Mutating a nanobody against a trigger factor domain

The target is the FKBP-type PPIase domain of trigger factor from Solibacter usitatus.

Target sequence: GDFAVVSLESLEGVSGDPVKTDEMQLEIGAKETFEAFNENLRGLSPGDEKDFEVEYPADYGSEKLAGRKVKFHAVVKGLRKKELP

Starting nanobody, numbered sequentially along the chain: EVQLVESGGGVVQPGRSLRLSCAASGFPFSQYIMHWVRQAPGKGLEWIGNIDFFGNTNYNPSLKSLVTISRDDSTNTLYLQMNSLRAEDTAIYYCAREDHNIFSPPTPGGYFDYWGKGTLVTVSS

Folding the sequences together gives this model.
Amino acid sequence: GDFAVVSLESLEGVSGDPVKTDEMQLEIGAKETFEAFNENLRGLSPGDEKDFEVEYPADYGSEKLAGRKVKFHAVVKGLRKKELP
Amino acid sequence: EVQLVESGGGVVQPGRSLRLSCAASGFPFSQYIMHWVRQAPGKGLEWIGNIDFFGNTNYNPSLKSLVTISRDDSTNTLYLQMNSLRAEDTAIYYCAREDHNIFSPPTPGGYFDYWGKGTLVTVSS
Repeated sequence: GDFAVVSLESLEGVSGDPVKTDEMQLEIGAKETFEAFNENLRGLSPGDEKDFEVEYPADYGSEKLAGRKVKFHAVVKGLRKKELP
Repeated sequence: EVQLVESGGGVVQPGRSLRLSCAASGFPFSQYIMHWVRQAPGKGLEWIGNIDFFGNTNYNPSLKSLVTISRDDSTNTLYLQMNSLRAEDTAIYYCAREDHNIFSPPTPGGYFDYWGKGTLVTVSS
């Protein structure tokens, strides 16, 4: 239920240049989240890093990711509690 | 709450250019794929194009030479630049959010879960 603030960088699997994001929020354990993210980020603390693969379906909206196995380097920047309404 | 508000519409002369904006709030804008869609009077929805969370764009092939989509994640704003406008470009222009982000798979069949109210562009002399 809590959120991780993560950065991602592609190591393998994207077409063309590597992709990178800064400080994105991920709800840990959310049902709709790719299990690769949940499995690999569960239990990490700020400052921890991990490399893992995520397989994106062919009908995904991002052409860089669609139909690909992408190896990400993830850095956990912080943890935040889920704010209730 | 998620809000998308389009602006920049109005009456323009044929052959002119126009830039539309979509102000986003209530969600982590940089994590989402964003789309522009339009609806001409009496017609169905027409997809214009999208921009993903890396800044890569895809366009409706029939409009590709006339439009450019960009985003500014620091201001949570999506843009549509339209050039060489024609009377058939008269429409309500909507921005829309794809229902998933980089961390999640799409809903089967693809889906836009939030839409703006639209901004009217009228191309007329």

All structures and outcomes here come from a structure prediction model, not from measurement, and real binding may differ.

The first mutant carries N56D in CDR2, and predicted binding is about the same. The binder's Asn56 rests against target Lys64, and aspartate adds a salt bridge to it, perhaps too exposed to water to be worth much. The starting design remains the template, the best design so far, on which each mutant is built.

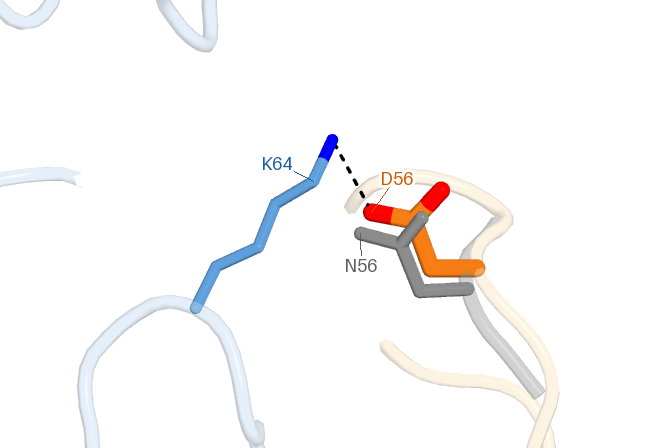
N56D beside target Lys64, with the old side chain in gray, the new one in orange and the target in blue. Each close-up shows one of several predicted models, with close polar atoms joined by dashes; the text counts only contacts that most of the models share.

With F54R in CDR2, the modelled interface deteriorates sharply. The binder's Phe54 lies against target Val19, Thr21, Lys64 and Leu65, whereas the arginine mutant cannot be placed reliably. This largely nonpolar patch probably suits a ring better than a charged group.

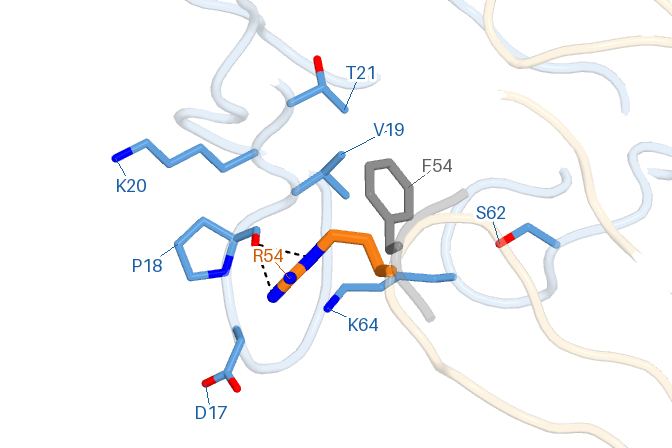
F54R near target Val19, Lys20, Thr21 and Lys64.

F53W+F54E is predicted to impair binding. In the template, Phe53 touches target Tyr60 while Phe54 covers the Val19 patch. The mutant's position is uncertain, so its contacts cannot be read. A charge at 54 is again a plausible cause, but the bulkier Trp53 may contribute.

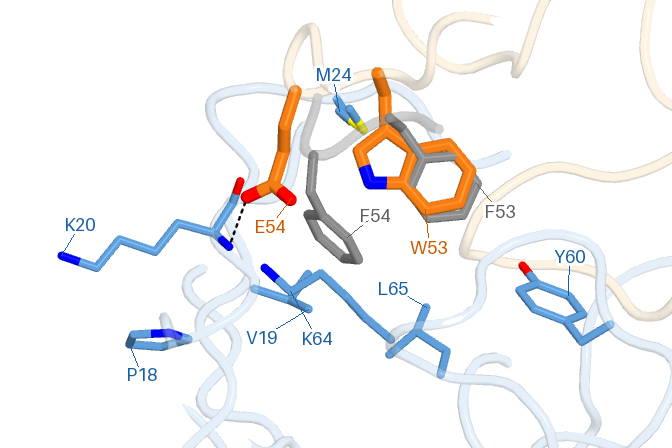
F53W+F54E with target Val19, Met24, Tyr60, Lys64 and Leu65.

S30K+I102F improves the modelled interface and becomes the template. In CDR1, Ser30 only grazes target Met24, while Lys30 lies against it and hydrogen bonds to the backbone of target Asp22 and Glu23. In CDR3, Ile102 touches target Leu65, while Phe102 also reaches Leu8, Thr21, Met24, Phe37 and Phe72, apparently filling a hydrophobic pocket. Some contacts go, including the binder's Asn56 against target Lys64. Either mutation, or both, could account for the gain.

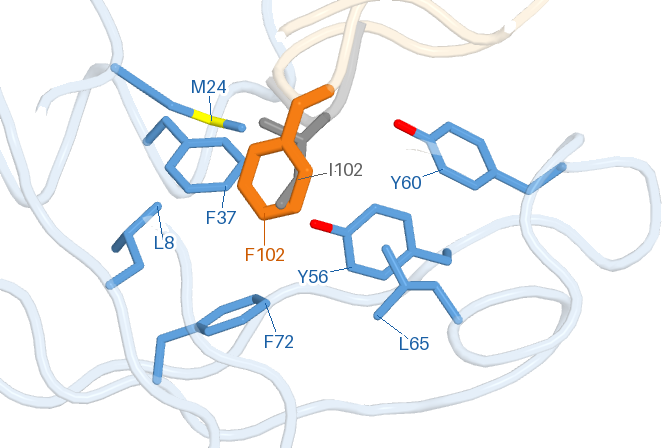
I102F among target Leu8, Met24, Phe37, Leu65 and Phe72.

P105D+P106A, in CDR3, makes the modelled interface deteriorate. Asp105 keeps the proline's contact with target Phe34 and adds a backbone hydrogen bond to Glu32, but Ala106 gives up the packing of Pro106 against target Pro57, Asp59 and Tyr60. Removing the prolines may also loosen the loop.

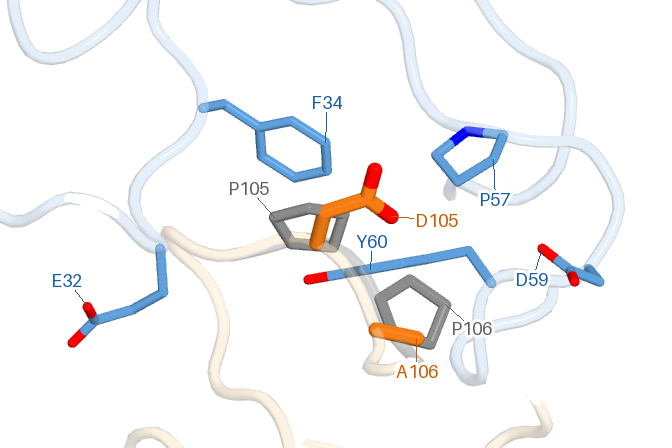
P105D+P106A with target Glu32, Phe34, Pro57, Asp59 and Tyr60.

The mutant D52E+G109A is predicted to impair binding. In CDR2, Glu52 hydrogen bonds to target Ser62 as Asp52 does, and also reaches the backbone of Glu63. Position 109 in CDR3 makes no lasting contact either way. The binder's Phe54 and Ser104 lose touch with target Lys64 and Glu32, respectively, which may outweigh the new bond.

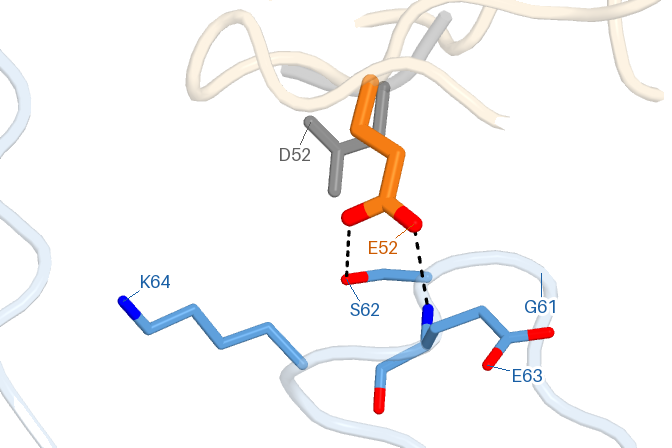
D52E alongside target Gly61, Ser62, Glu63 and Lys64.

E98A+H100Y, in CDR3, is predicted to improve binding, and both mutations join the template. Tyr100 lies against target Tyr60 as histidine does, and adds a hydrogen bond to the backbone of Gly61. Ala98 gives up only a marginal contact with that glycine. The new bond may help, as may removing a charge with no partner on the target, but the two effects are not separated.

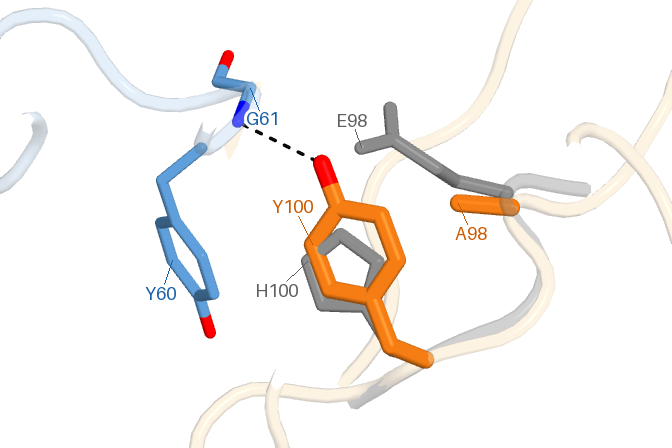
E98A+H100Y next to target Tyr60 and Gly61.

With N101L in CDR3, the modelled interface deteriorates greatly. The binder's Asn101 makes a backbone hydrogen bond to target Tyr60, and the leucine mutant finds no dependable placement. Leucine has the same backbone, so that contact alone does not explain the loss. Asparagine may help shape the loop that presents Phe102.

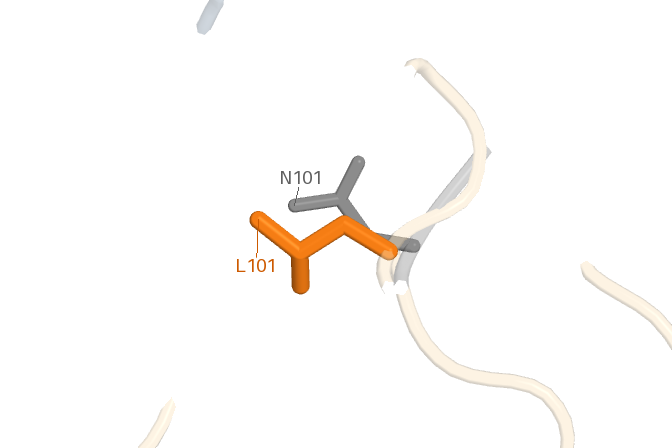
N101L, with no target residue near enough to be drawn.

N50E+F54L, in CDR2, is predicted to impair binding severely. Position 50 only brushes target Gly61 before and after. Leu54 retains target Val19 and Lys64 but loses the ring's contact with Leu65. Poorer coverage of this patch is a likely cost, although the new charge at 50 may matter too.

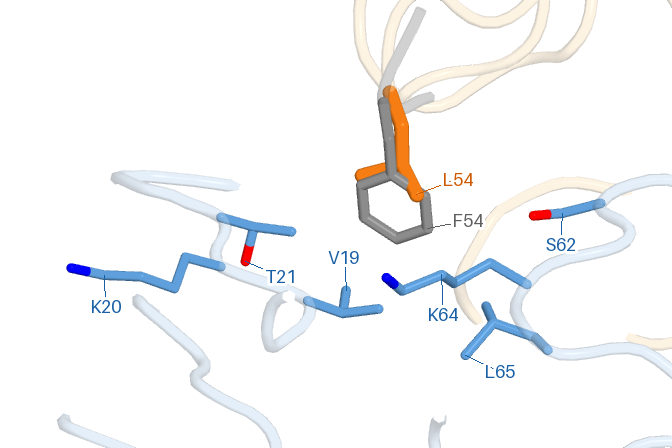
F54L facing target Val19, Thr21, Lys64 and Leu65.

Under Q31L+N50L, the modelled interface deteriorates. In CDR1, Gln31 touches target Met24 and hydrogen bonds to the backbone of Gln25. Leucine keeps the packing, but its side chain cannot make that bond. Leu50, like asparagine, hardly meets target Gly61, so the lost bond is the visible suspect, though not an isolated one.

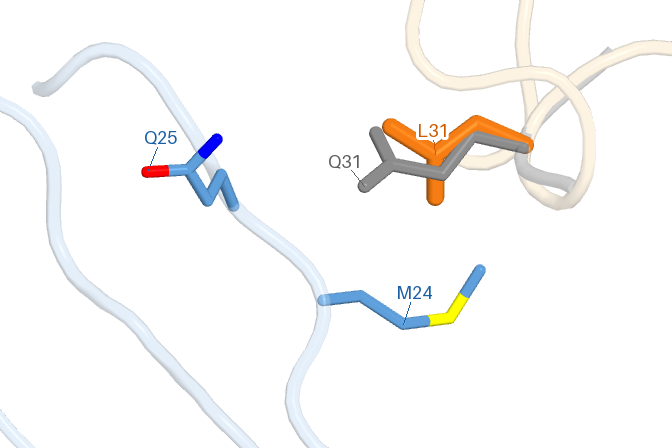
Q31L beside target Met24 and Gln25.

S104T, in CDR3, leaves predicted binding essentially unchanged. Both residues sit against target Glu32, and the mutant loses a backbone hydrogen bond to target Tyr60, which suggests that this bond is dispensable. The template keeps Ser104.

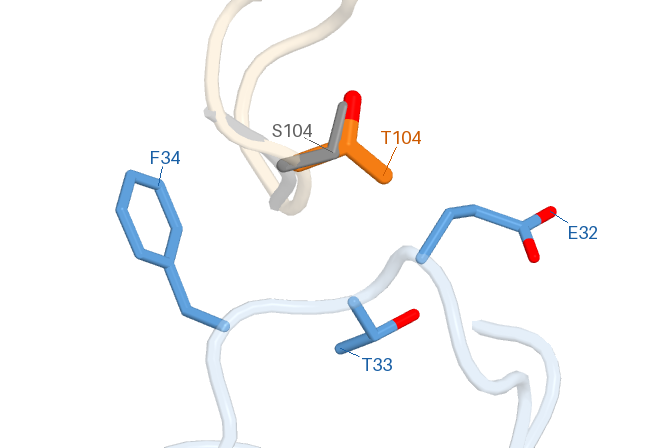
S104T near target Glu32, Thr33 and Phe34.

For F53L+F102R, the modelled interface deteriorates drastically. In the template, Phe53 touches target Tyr60, Ser62 and Leu65, and Phe102 sits in the hydrophobic pocket. The mutant has no trustworthy bound arrangement. Burying arginine's charge in that pocket would probably be costly, and losing the ring at 53 may add to the damage.

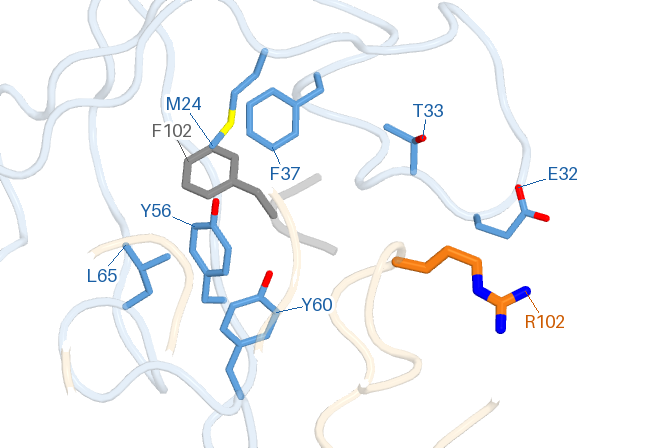
F102R laid onto the template's pose, with target Met24, Phe37, Tyr56, Tyr60 and Leu65.

N56Q makes little difference to the modelled interface and is not kept. The binder's Asn56 now only skims target Lys64, and the longer glutamine just reaches Glu63 and Lys64. As with N56D, the position appears peripheral.

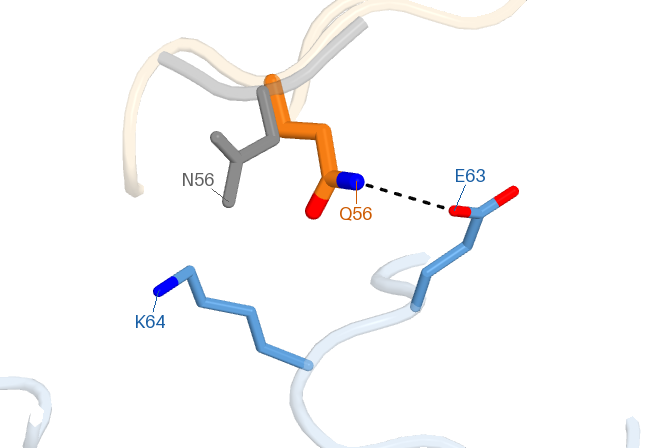
N56Q with target Glu63 and Lys64.

Combining F54Y+N56D is predicted to impair binding. Tyr54 keeps target Val19 and Lys64 and trades Leu65 for Thr21, while Asp56 forms a salt bridge with Lys64. Since N56D alone is neutral on the starting design, tyrosine is the likelier cause, perhaps because its hydroxyl fits the patch poorly.

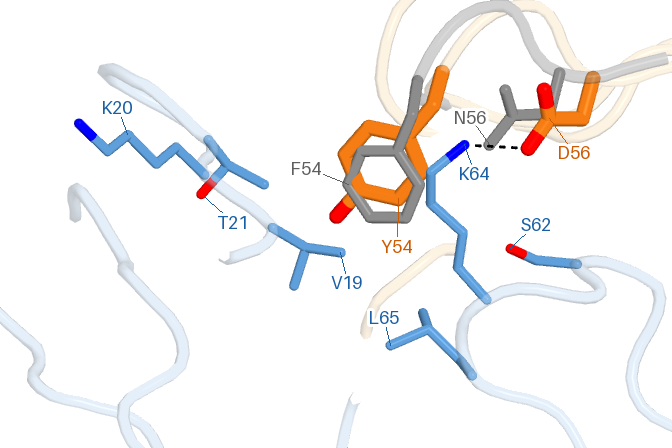
F54Y+N56D near target Val19, Thr21, Lys64 and Leu65.

With F54W, the modelled interface improves, and this mutant becomes the template. Trp54 keeps the contacts of phenylalanine with target Val19, Lys64 and Leu65, adds Thr21, and hydrogen bonds to the backbone of Lys20. The indole seems to offer both a broader nonpolar face and a well-placed NH donor.

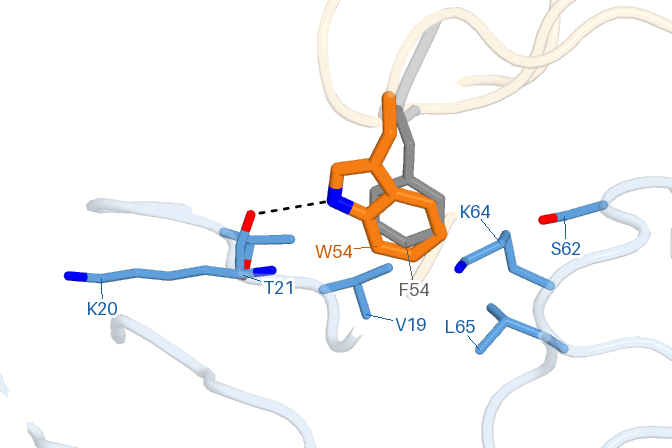
F54W with target Val19, Lys20, Thr21, Lys64 and Leu65.

W54L+S104V is predicted to impair binding greatly. Leu54 holds on to target Val19 and Lys64 but loses Thr21, Leu65 and the bond to Lys20. Val104 touches target Glu32 just as serine does. This points to the missing ring, as in the earlier Leu54 mutant, although neither tests leucine alone.

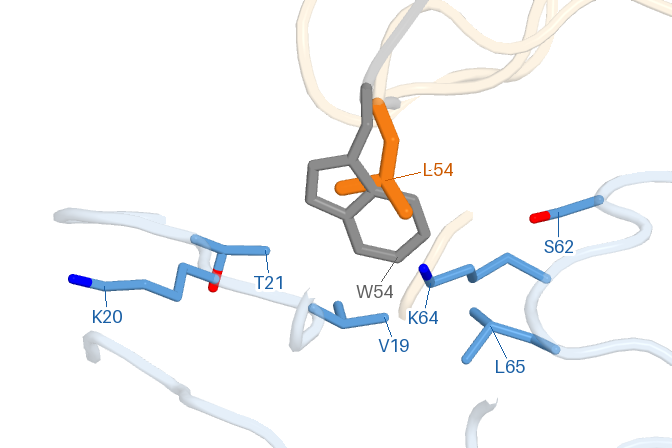
W54L among target Val19, Lys20, Thr21, Lys64 and Leu65.

After N50Y, the modelled interface deteriorates sharply. In this template, Asn50 hydrogen bonds to the backbone of target Gly61, whereas tyrosine merely leans on it. The binder's Phe102 also loses its backbone bond to target Tyr56, and Pro106 its contact with target Pro57, suggesting that the added bulk disturbs how CDR3 sits.

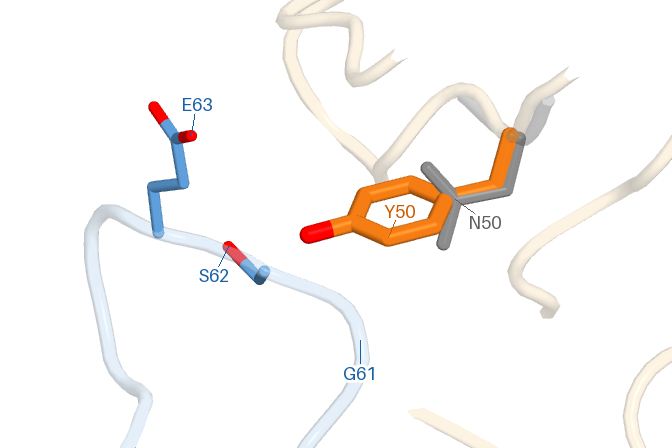
N50Y beside target Gly61, Ser62 and Glu63.

The best design overall carries S30K+F54W+E98A+H100Y+I102F. It is predicted to bind far better than the starting nanobody, and its interface is modelled with confidence.

Final sequence: EVQLVESGGGVVQPGRSLRLSCAASGFPFKQYIMHWVRQAPGKGLEWIGNIDFWGNTNYNPSLKSLVTISRDDSTNTLYLQMNSLRAEDTAIYYCARADYNFFSPPTPGGYFDYWGKGTLVTVSS

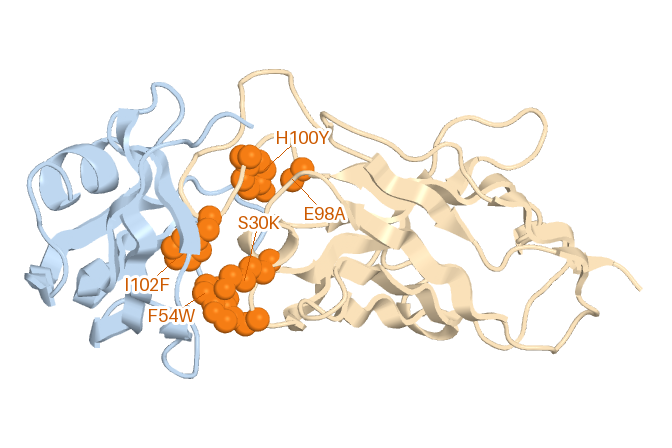
The whole final complex, with the target in pale blue, the binder in pale orange and the side chains that differ from the start as orange spheres.

Against this target, the predictions favor aromatic side chains on the hydrophobic surfaces. The binder's Phe102 fills the pocket around target Met24, Phe37 and Phe72, while the unmutated Phe103 packs beside it against target Val6, Leu8 and Leu26. Tryptophan is the best residue tried at binder position 54, covering target Val19 and Leu65. The rings of the binder's Phe53, Tyr100 and Pro106 gather around target Tyr60.

Around this core, the favored design has side chains that hydrogen bond to the target's backbone, namely Lys30, Gln31, Asn50 and Tyr100, along with the short Asp52 bonded to target Ser62. Binder positions 56 and 104 tolerate conservative changes without gain. The predictions argue against charges at 54 or 102, leucine or tyrosine at 54, bulk at 50, leucine at 101 and removal of the prolines at 105 and 106, though several of these warnings rest on paired mutations.